A nanobody against an AraC-type DNA-binding protein

The target was an AraC-type DNA-binding protein from Actinomycetes, possibly a single domain of it: MAARPEAVADGADETALDLLRALLTGGAPPLFAAKDYIDRHLGDHELSPARVAAVVGMSARHLGRLFAAEGDTPGRYVLRRRLARARRELADPATRHRTIADIAHRWGFASHAHFTRVFRAEYGHPPTDLR

The starting binder was a nanobody of 113 residues: QVQLQESGGGLVQPGGSLRLSCAASGTDFSLPDVGWYRQAPGKERELVASIDYLGSTFYAESVEGRFTISRDNVKNTLYLQMNSLKPEDTAMYYCRDRIKGSWGQGTQVTVSS

The predicted pose of the binder on its target:
Amino acid sequence: MAARPEAVADGADETALDLLRALLTGGAPPLFAAKDYIDRHLGDHELSPARVAAVVGMSARHLGRLFAAEGDTPGRYVLRRRLARARRELADPATRHRTIADIAHRWGFASHAHFTRVFRAEYGHPPTDLR
Amino acid sequence: QVQLQESGGGLVQPGGSLRLSCAASGTDFSLPDVGWYRQAPGKERELVASIDYLGSTFYAESVEGRFTISRDNVKNTLYLQMNSLKPEDTAMYYCRDRIKGSWGQGTQVTVSS
């Protein structure tokens, strides 16, 4: 999804809003706050763009624009982070007793089949290669 | 490998509705970042709508409020509900897996009186 500045009447309005949000979140930039919330809730199967936006005090549209500025989307970020966590757990000898399906579910994936496909798309090999 | 097949196109009068479907087959069960594109004669393909892994949607300004993208992960199918169709919506419509860059074959939508 390409970033596109709409016909924004005044870029200063967006800057002022960003500064206000930083104050409200203890000084953290709004995108950092959104990523922090996501990273702490990766295993939550109810995680959604609407929830992230609400938690950080902005609209889902504005959240999408923040991610778009980095060439990303909220869903792409979540997917990448969930895959990274699952990959780390798959490679860890301390968790070899856990099935791939259990690890996928633990990190918020609804099914083993879905997890396997997106894992292969991201890393170029199936999850079983790490076992 | 993912194979994509669009269907649901056809001839419709202005103001009418169509629902496009894109079936994915092969070893993939879901399309985590997928979109609909269209190409009118003599024009470049343009993104019409997309939906990402978490359900964030995008719509081109020209279709906002009239088109709705959705997907059914059980059927492994992507949909585009097209309401209040205009002659300007006439184009070949394609679905695309935006992670792998795969395209479907296309389905023709023609809006004319």

The site was largely helical. In the nanobody's CDR2 loop, Y53 and L54 lay against a mostly nonpolar target patch around P49, G75, V78 and L79, while D52 hydrogen-bonded to target T73 and the backbone of G75. CDR1 met more polar ground, with D28 and S30 at target R117 and D33 paired with target R76. CDR3 reached target A121 through K100. Residues are numbered sequentially along each chain, without an antibody numbering scheme.

All structures and binding effects here came from computation, not experiment. Each design was made from, and compared with, the best one so far, called the working design.

The substitution L54Q, in CDR2, pushed predicted binding downward. Leucine had rested against target S48, P49, G75 and V78, whereas the glutamine design could not be placed reliably. A polar amide was probably a poor match for this patch.

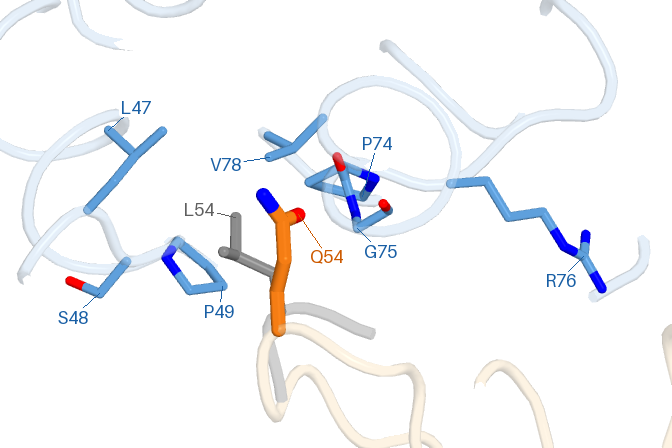
L54Q laid onto the earlier pose, with the old side chain gray, the new one orange, and target residues including P49, G75 and V78 blue. Throughout, dashed lines are the polar contacts of just the one model drawn; only those that persist from model to model count as bonds in the text.

D33R and S56A together seemed unfavorable to modelled binding. Binder D33 had formed a salt bridge with target R76, and S56 had touched target P49. No dependable pose emerged afterward. Repulsion between the two arginines was a plausible cause, though neither substitution was isolated.

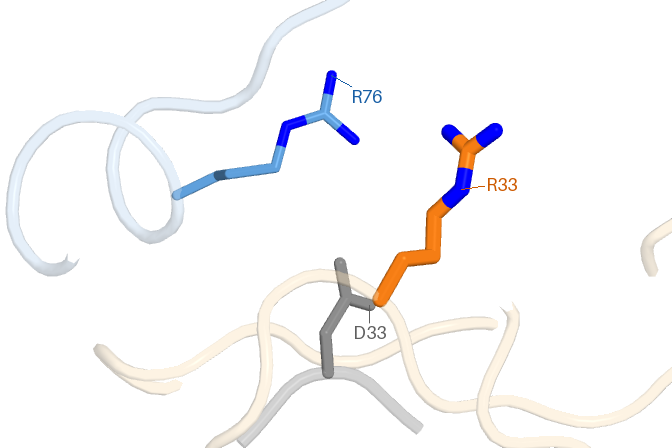
D33R beside target R76.

Predicted affinity following L31I and L54R turned out lower. Binder L31, in CDR1, had no lasting contact, while L54 had occupied the nonpolar patch, where a charge could be costly to bury. The new binding geometry was uncertain, and L31I may also have contributed.

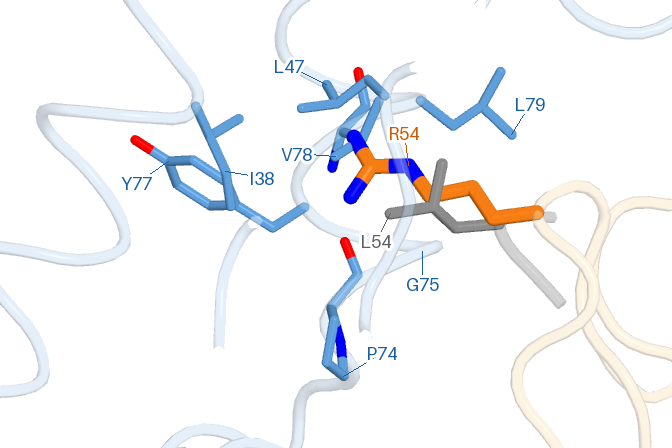
L54R laid onto the earlier pose, near target L47, P74, Y77 and V78.

Combining F58K, R98L and K100R drove computed binding down. In the binder, F58 had made no steady contact, R98 had sat near the like charge of target R76, and K100 had leaned on target A121. Removing an apparent repulsion did not rescue the combination, and without a trustworthy pose the loss could not be assigned.

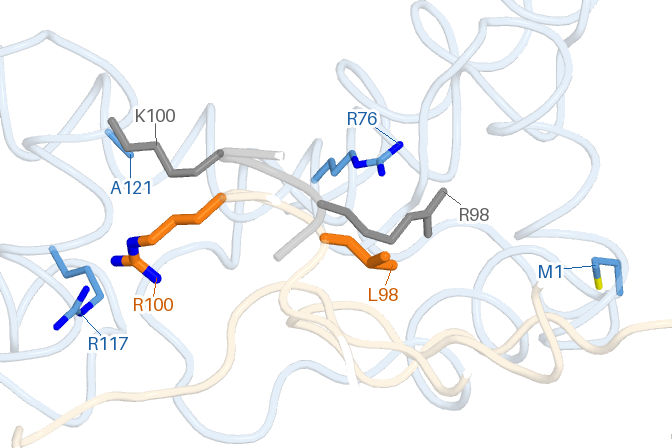
K100R and R98L with target R76, R117 and A121.

F29Y, S30E and S56N, placed in the working design, appeared to weaken predicted binding. Binder S30 had hydrogen-bonded to target H114 and R117, F29 had grazed that arginine, and S56 had met target P49. Glutamate may have been too long to replace serine, but the complex was too uncertain to tell.

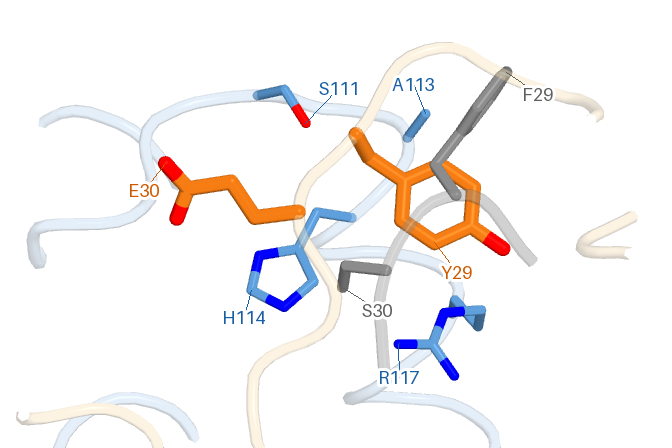
S30E and F29Y near target H114 and R117.

Expected affinity after T57A came out lower. This CDR2 threonine had no persistent target contact, so contacts did not explain the loss. That even this change left the pose unresolved suggested that the starting nanobody, still the working design, was easily unsettled.

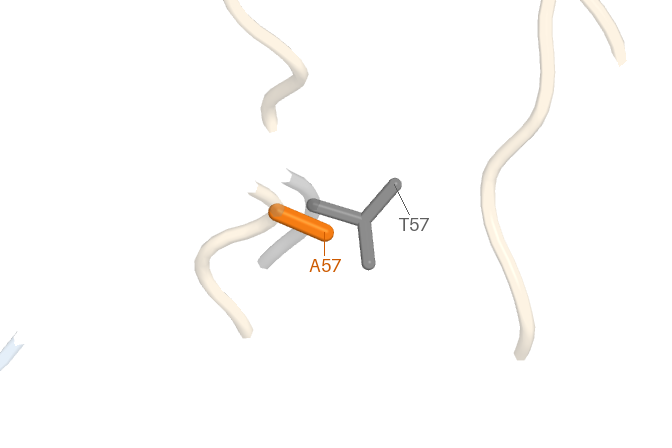
T57A, with no target residue close enough to be drawn.

L54V moved predicted binding downward. The leucine's fit against target S48, P49, G75 and V78 gave way to an uncertain pose. Valine is nonpolar too, but it is shorter and branches nearer the backbone, so reach and shape probably mattered as well as hydrophobicity.

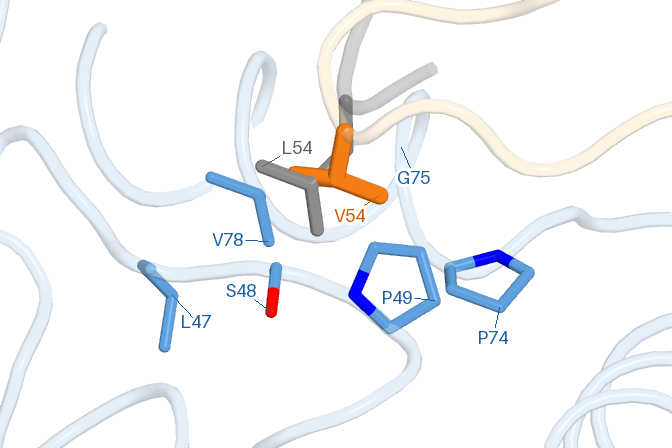
L54V among target S48, P49, G75 and V78.

S56L proved strongly favorable to modelled binding. Where serine had touched only target P49, leucine at this CDR2 position also reached target A60 and P74. The larger hydrocarbon side chain presumably covered nonpolar surface that serine had left open to water. This became the working design.

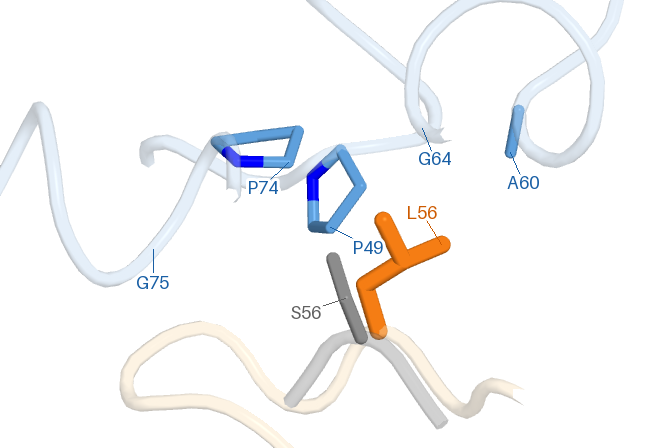
S56L with target P49, A60 and P74.

Predicted affinity following L56M and K100R turned out higher. Methionine kept the contacts with target P49, A60 and P74 and added G64, perhaps because its flexible, unbranched chain could follow the surface further. In CDR3, arginine settled against target A121, which lysine had only brushed in the working design. Binder I99 also gained contact with A121, and binder D28 formed a salt bridge with target R117. Both substitutions were carried forward, their separate shares unknown.

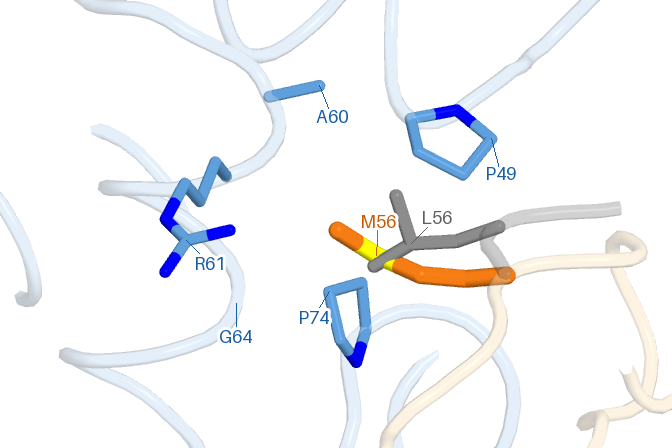
L56M with target P49, A60, G64 and P74.

R98I pushed computed binding downward. The CDR3 arginine had stood close to target R76, and isoleucine removed that pairing of like charges while scarcely reaching R76 itself. The contacts did not account for the loss. Arginine may have helped to hold the loop's shape.

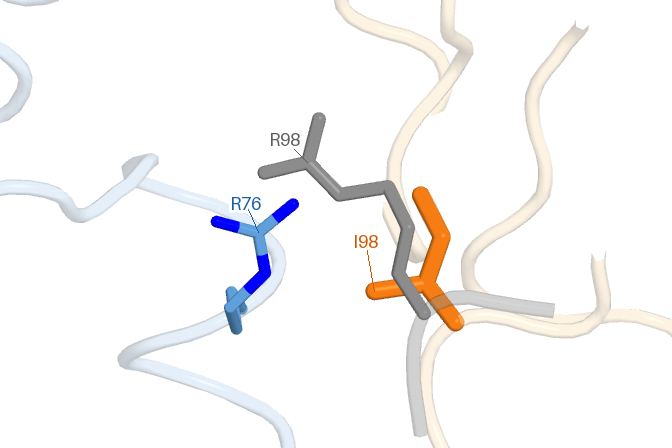
R98I beside target R76.

I99L seemed inconsequential for predicted binding. Both isomers lay against target A121, as might be expected of so conservative an exchange. Elsewhere, target R117 gained contact with binder S30 and lost its salt bridge to binder D28. The working design stayed as it was.

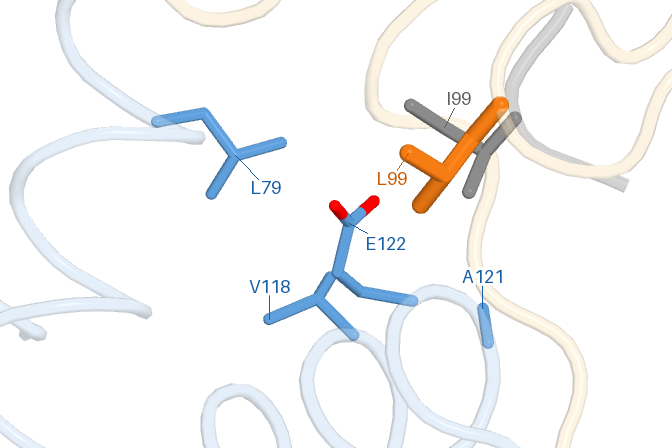
I99L near target L79, V118 and A121.

Modelled affinity after F29K, S30D and I99L together came out higher. Binder S30 had by then only a glancing contact with target H114 and R117, whereas aspartate hydrogen-bonded to the histidine and formed a salt bridge with the arginine. Binder L99 touched target V118 as well as A121, and position 29 had no steady contact before or after. Binder D28 lost its bridge to target R117, and binder P32 its contact with target L79. Since I99L alone had been neutral, the gain probably involved CDR1, plausibly the short acid at position 30, though no design isolated it. All three substitutions were kept.

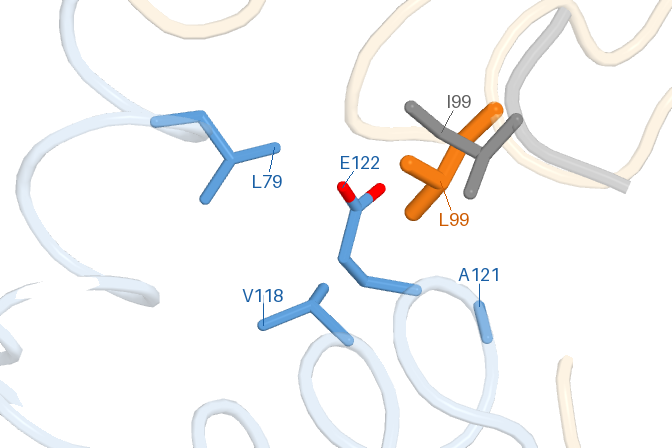
I99L with target V118, A121 and E122.

L99Y sent predicted binding downward. Tyrosine retained leucine's contacts with target V118 and A121, reached target L79, and hydrogen-bonded to target E122 and the backbone of V118. These added contacts did not explain a loss. The ring's bulk, or the cost of stripping water from its hydroxyl, may have outweighed them.

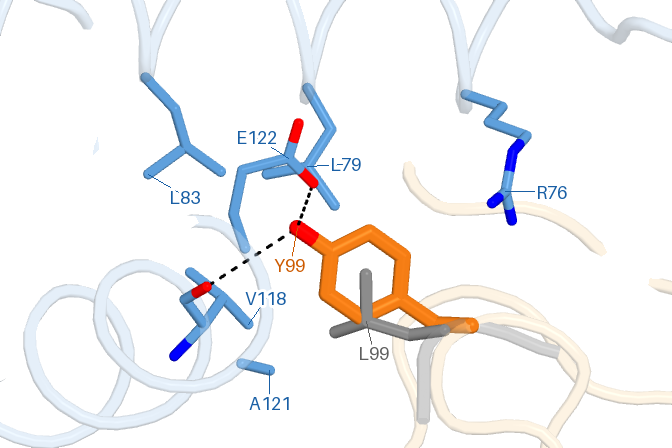
L99Y among target L79, V118, A121 and E122.

T27V with L54F appeared strongly unfavorable to computed binding. In CDR1, valine gave up threonine's faint contact with target R117. Phenylalanine kept the target partners of L54 and added L47. An aromatic ring may have fitted the patch poorly, in keeping with the other losses on replacing this leucine, but T27V could not be excluded as a cause.

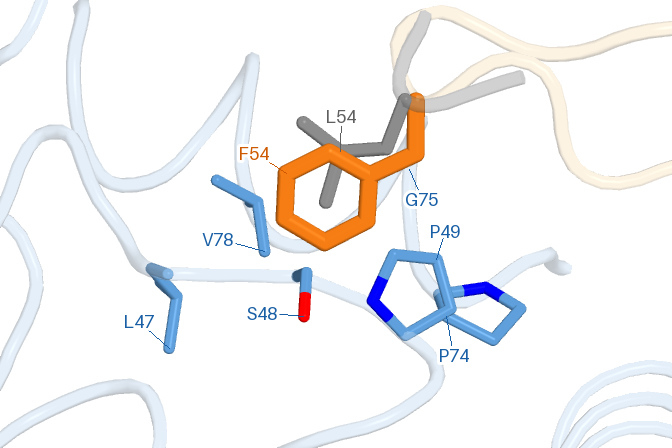
L54F with target L47, S48, P49 and V78.

Predicted affinity following D28P was lower. Proline lay more closely against target R117 than aspartate had, and binder F58 gained contact with target A68, but binder D30 lost its hydrogen bond to target H114. Proline restricts the backbone and may have shifted CDR1, besides removing an acid near a basic surface.

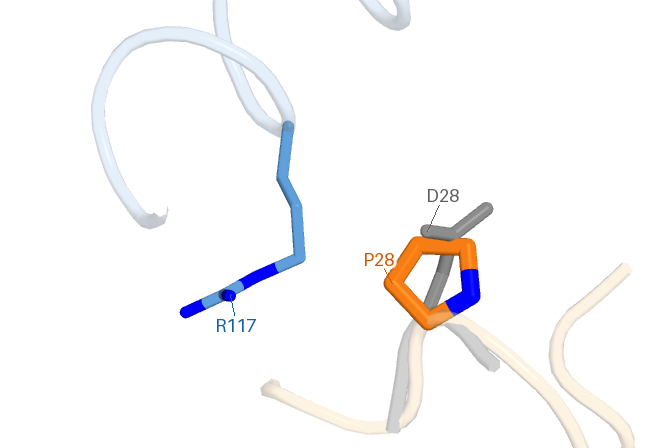
D28P beside target R117.

D52H pushed modelled binding sharply downward. The CDR2 aspartate had nestled against target T73 and G75, hydrogen-bonding to the former and to the backbone of the latter. With histidine, no credible pose was found. A bulkier, mostly neutral ring probably could not reproduce the bonds of the compact carboxylate.

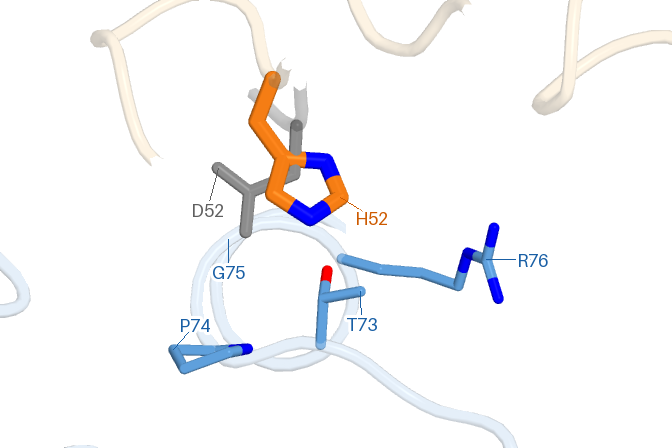
D52H laid onto the earlier pose, near target T73, P74, G75 and R76.

D33E, placed in the working design, seemed highly unfavorable to predicted binding. Aspartate had only skimmed target R76 in that design, while glutamate lay along it and formed a salt bridge. The contacts therefore did not explain the result. The extra methylene may have strained CDR1 or displaced its neighbors.

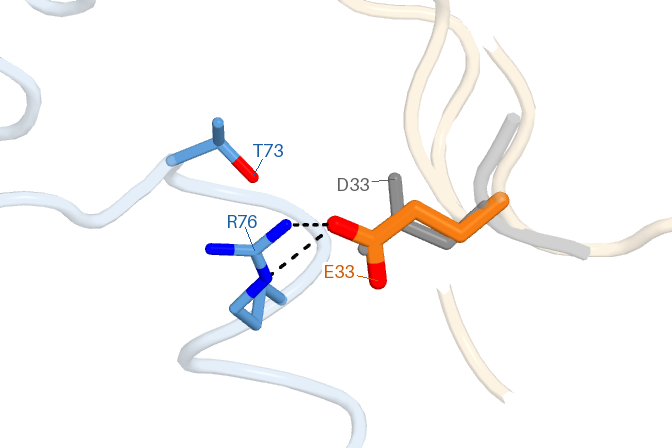
D33E with target T73 and R76.

Computed affinity after V34A turned out higher. Neither residue at this CDR1 position made steady contact with the target, so the effect was presumably indirect, perhaps through the way the loop sat on the nanobody's core. The substitution was retained.

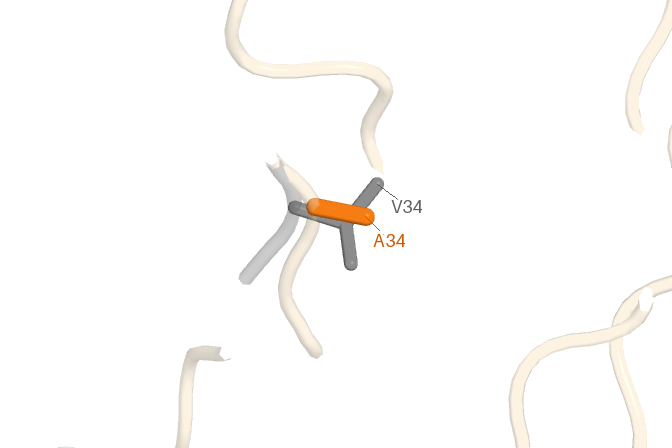
V34A, with no target residue near enough to be shown.

The best design overall carried F29K, S30D, V34A, S56M, I99L and K100R, and was predicted to bind far better than the start, with a confidently modelled interface. In it, binder D28 paired with target R120, binder D33 with target R76, and the nanobody's framework residue E64 with target R61. Its sequence was: QVQLQESGGGLVQPGGSLRLSCAASGTDKDLPDAGWYRQAPGKERELVASIDYLGMTFYAESVEGRFTISRDNVKNTLYLQMNSLKPEDTAMYYCRDRLRGSWGQGTQVTVSS

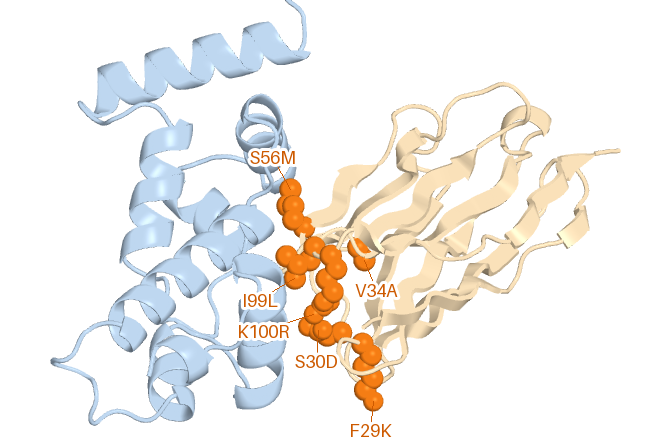
The whole final complex, with the target pale blue, the binder pale orange, and side chains that differ from the start as orange spheres.

Against this target, the predictions favored a CDR2 that covered the nonpolar surface around target P49, P74, G75 and V78. That meant leucine at binder position 54 and a sizeable nonpolar side chain, methionine or leucine, at 56, with aspartate at 52 to bond with target T73 and the G75 backbone. Binder Y53 lay on the same surface but was never varied. In CDR1 they favored short acids, at 30 facing target H114 and R117 and at 33 facing target R76, along with a small residue at 34. In CDR3 they favored an aliphatic side chain at 99 near target V118 and A121, preferred arginine to isoleucine at 98, and accommodated arginine at 100.

The predictions went against designs with a polar, charged, shorter or aromatic residue at binder position 54, histidine at 52, a longer side chain at 33, proline at 28 or tyrosine at 99. Several of those added contacts and still lost, so the fit of a side chain appeared to matter more than how much of the target it touched.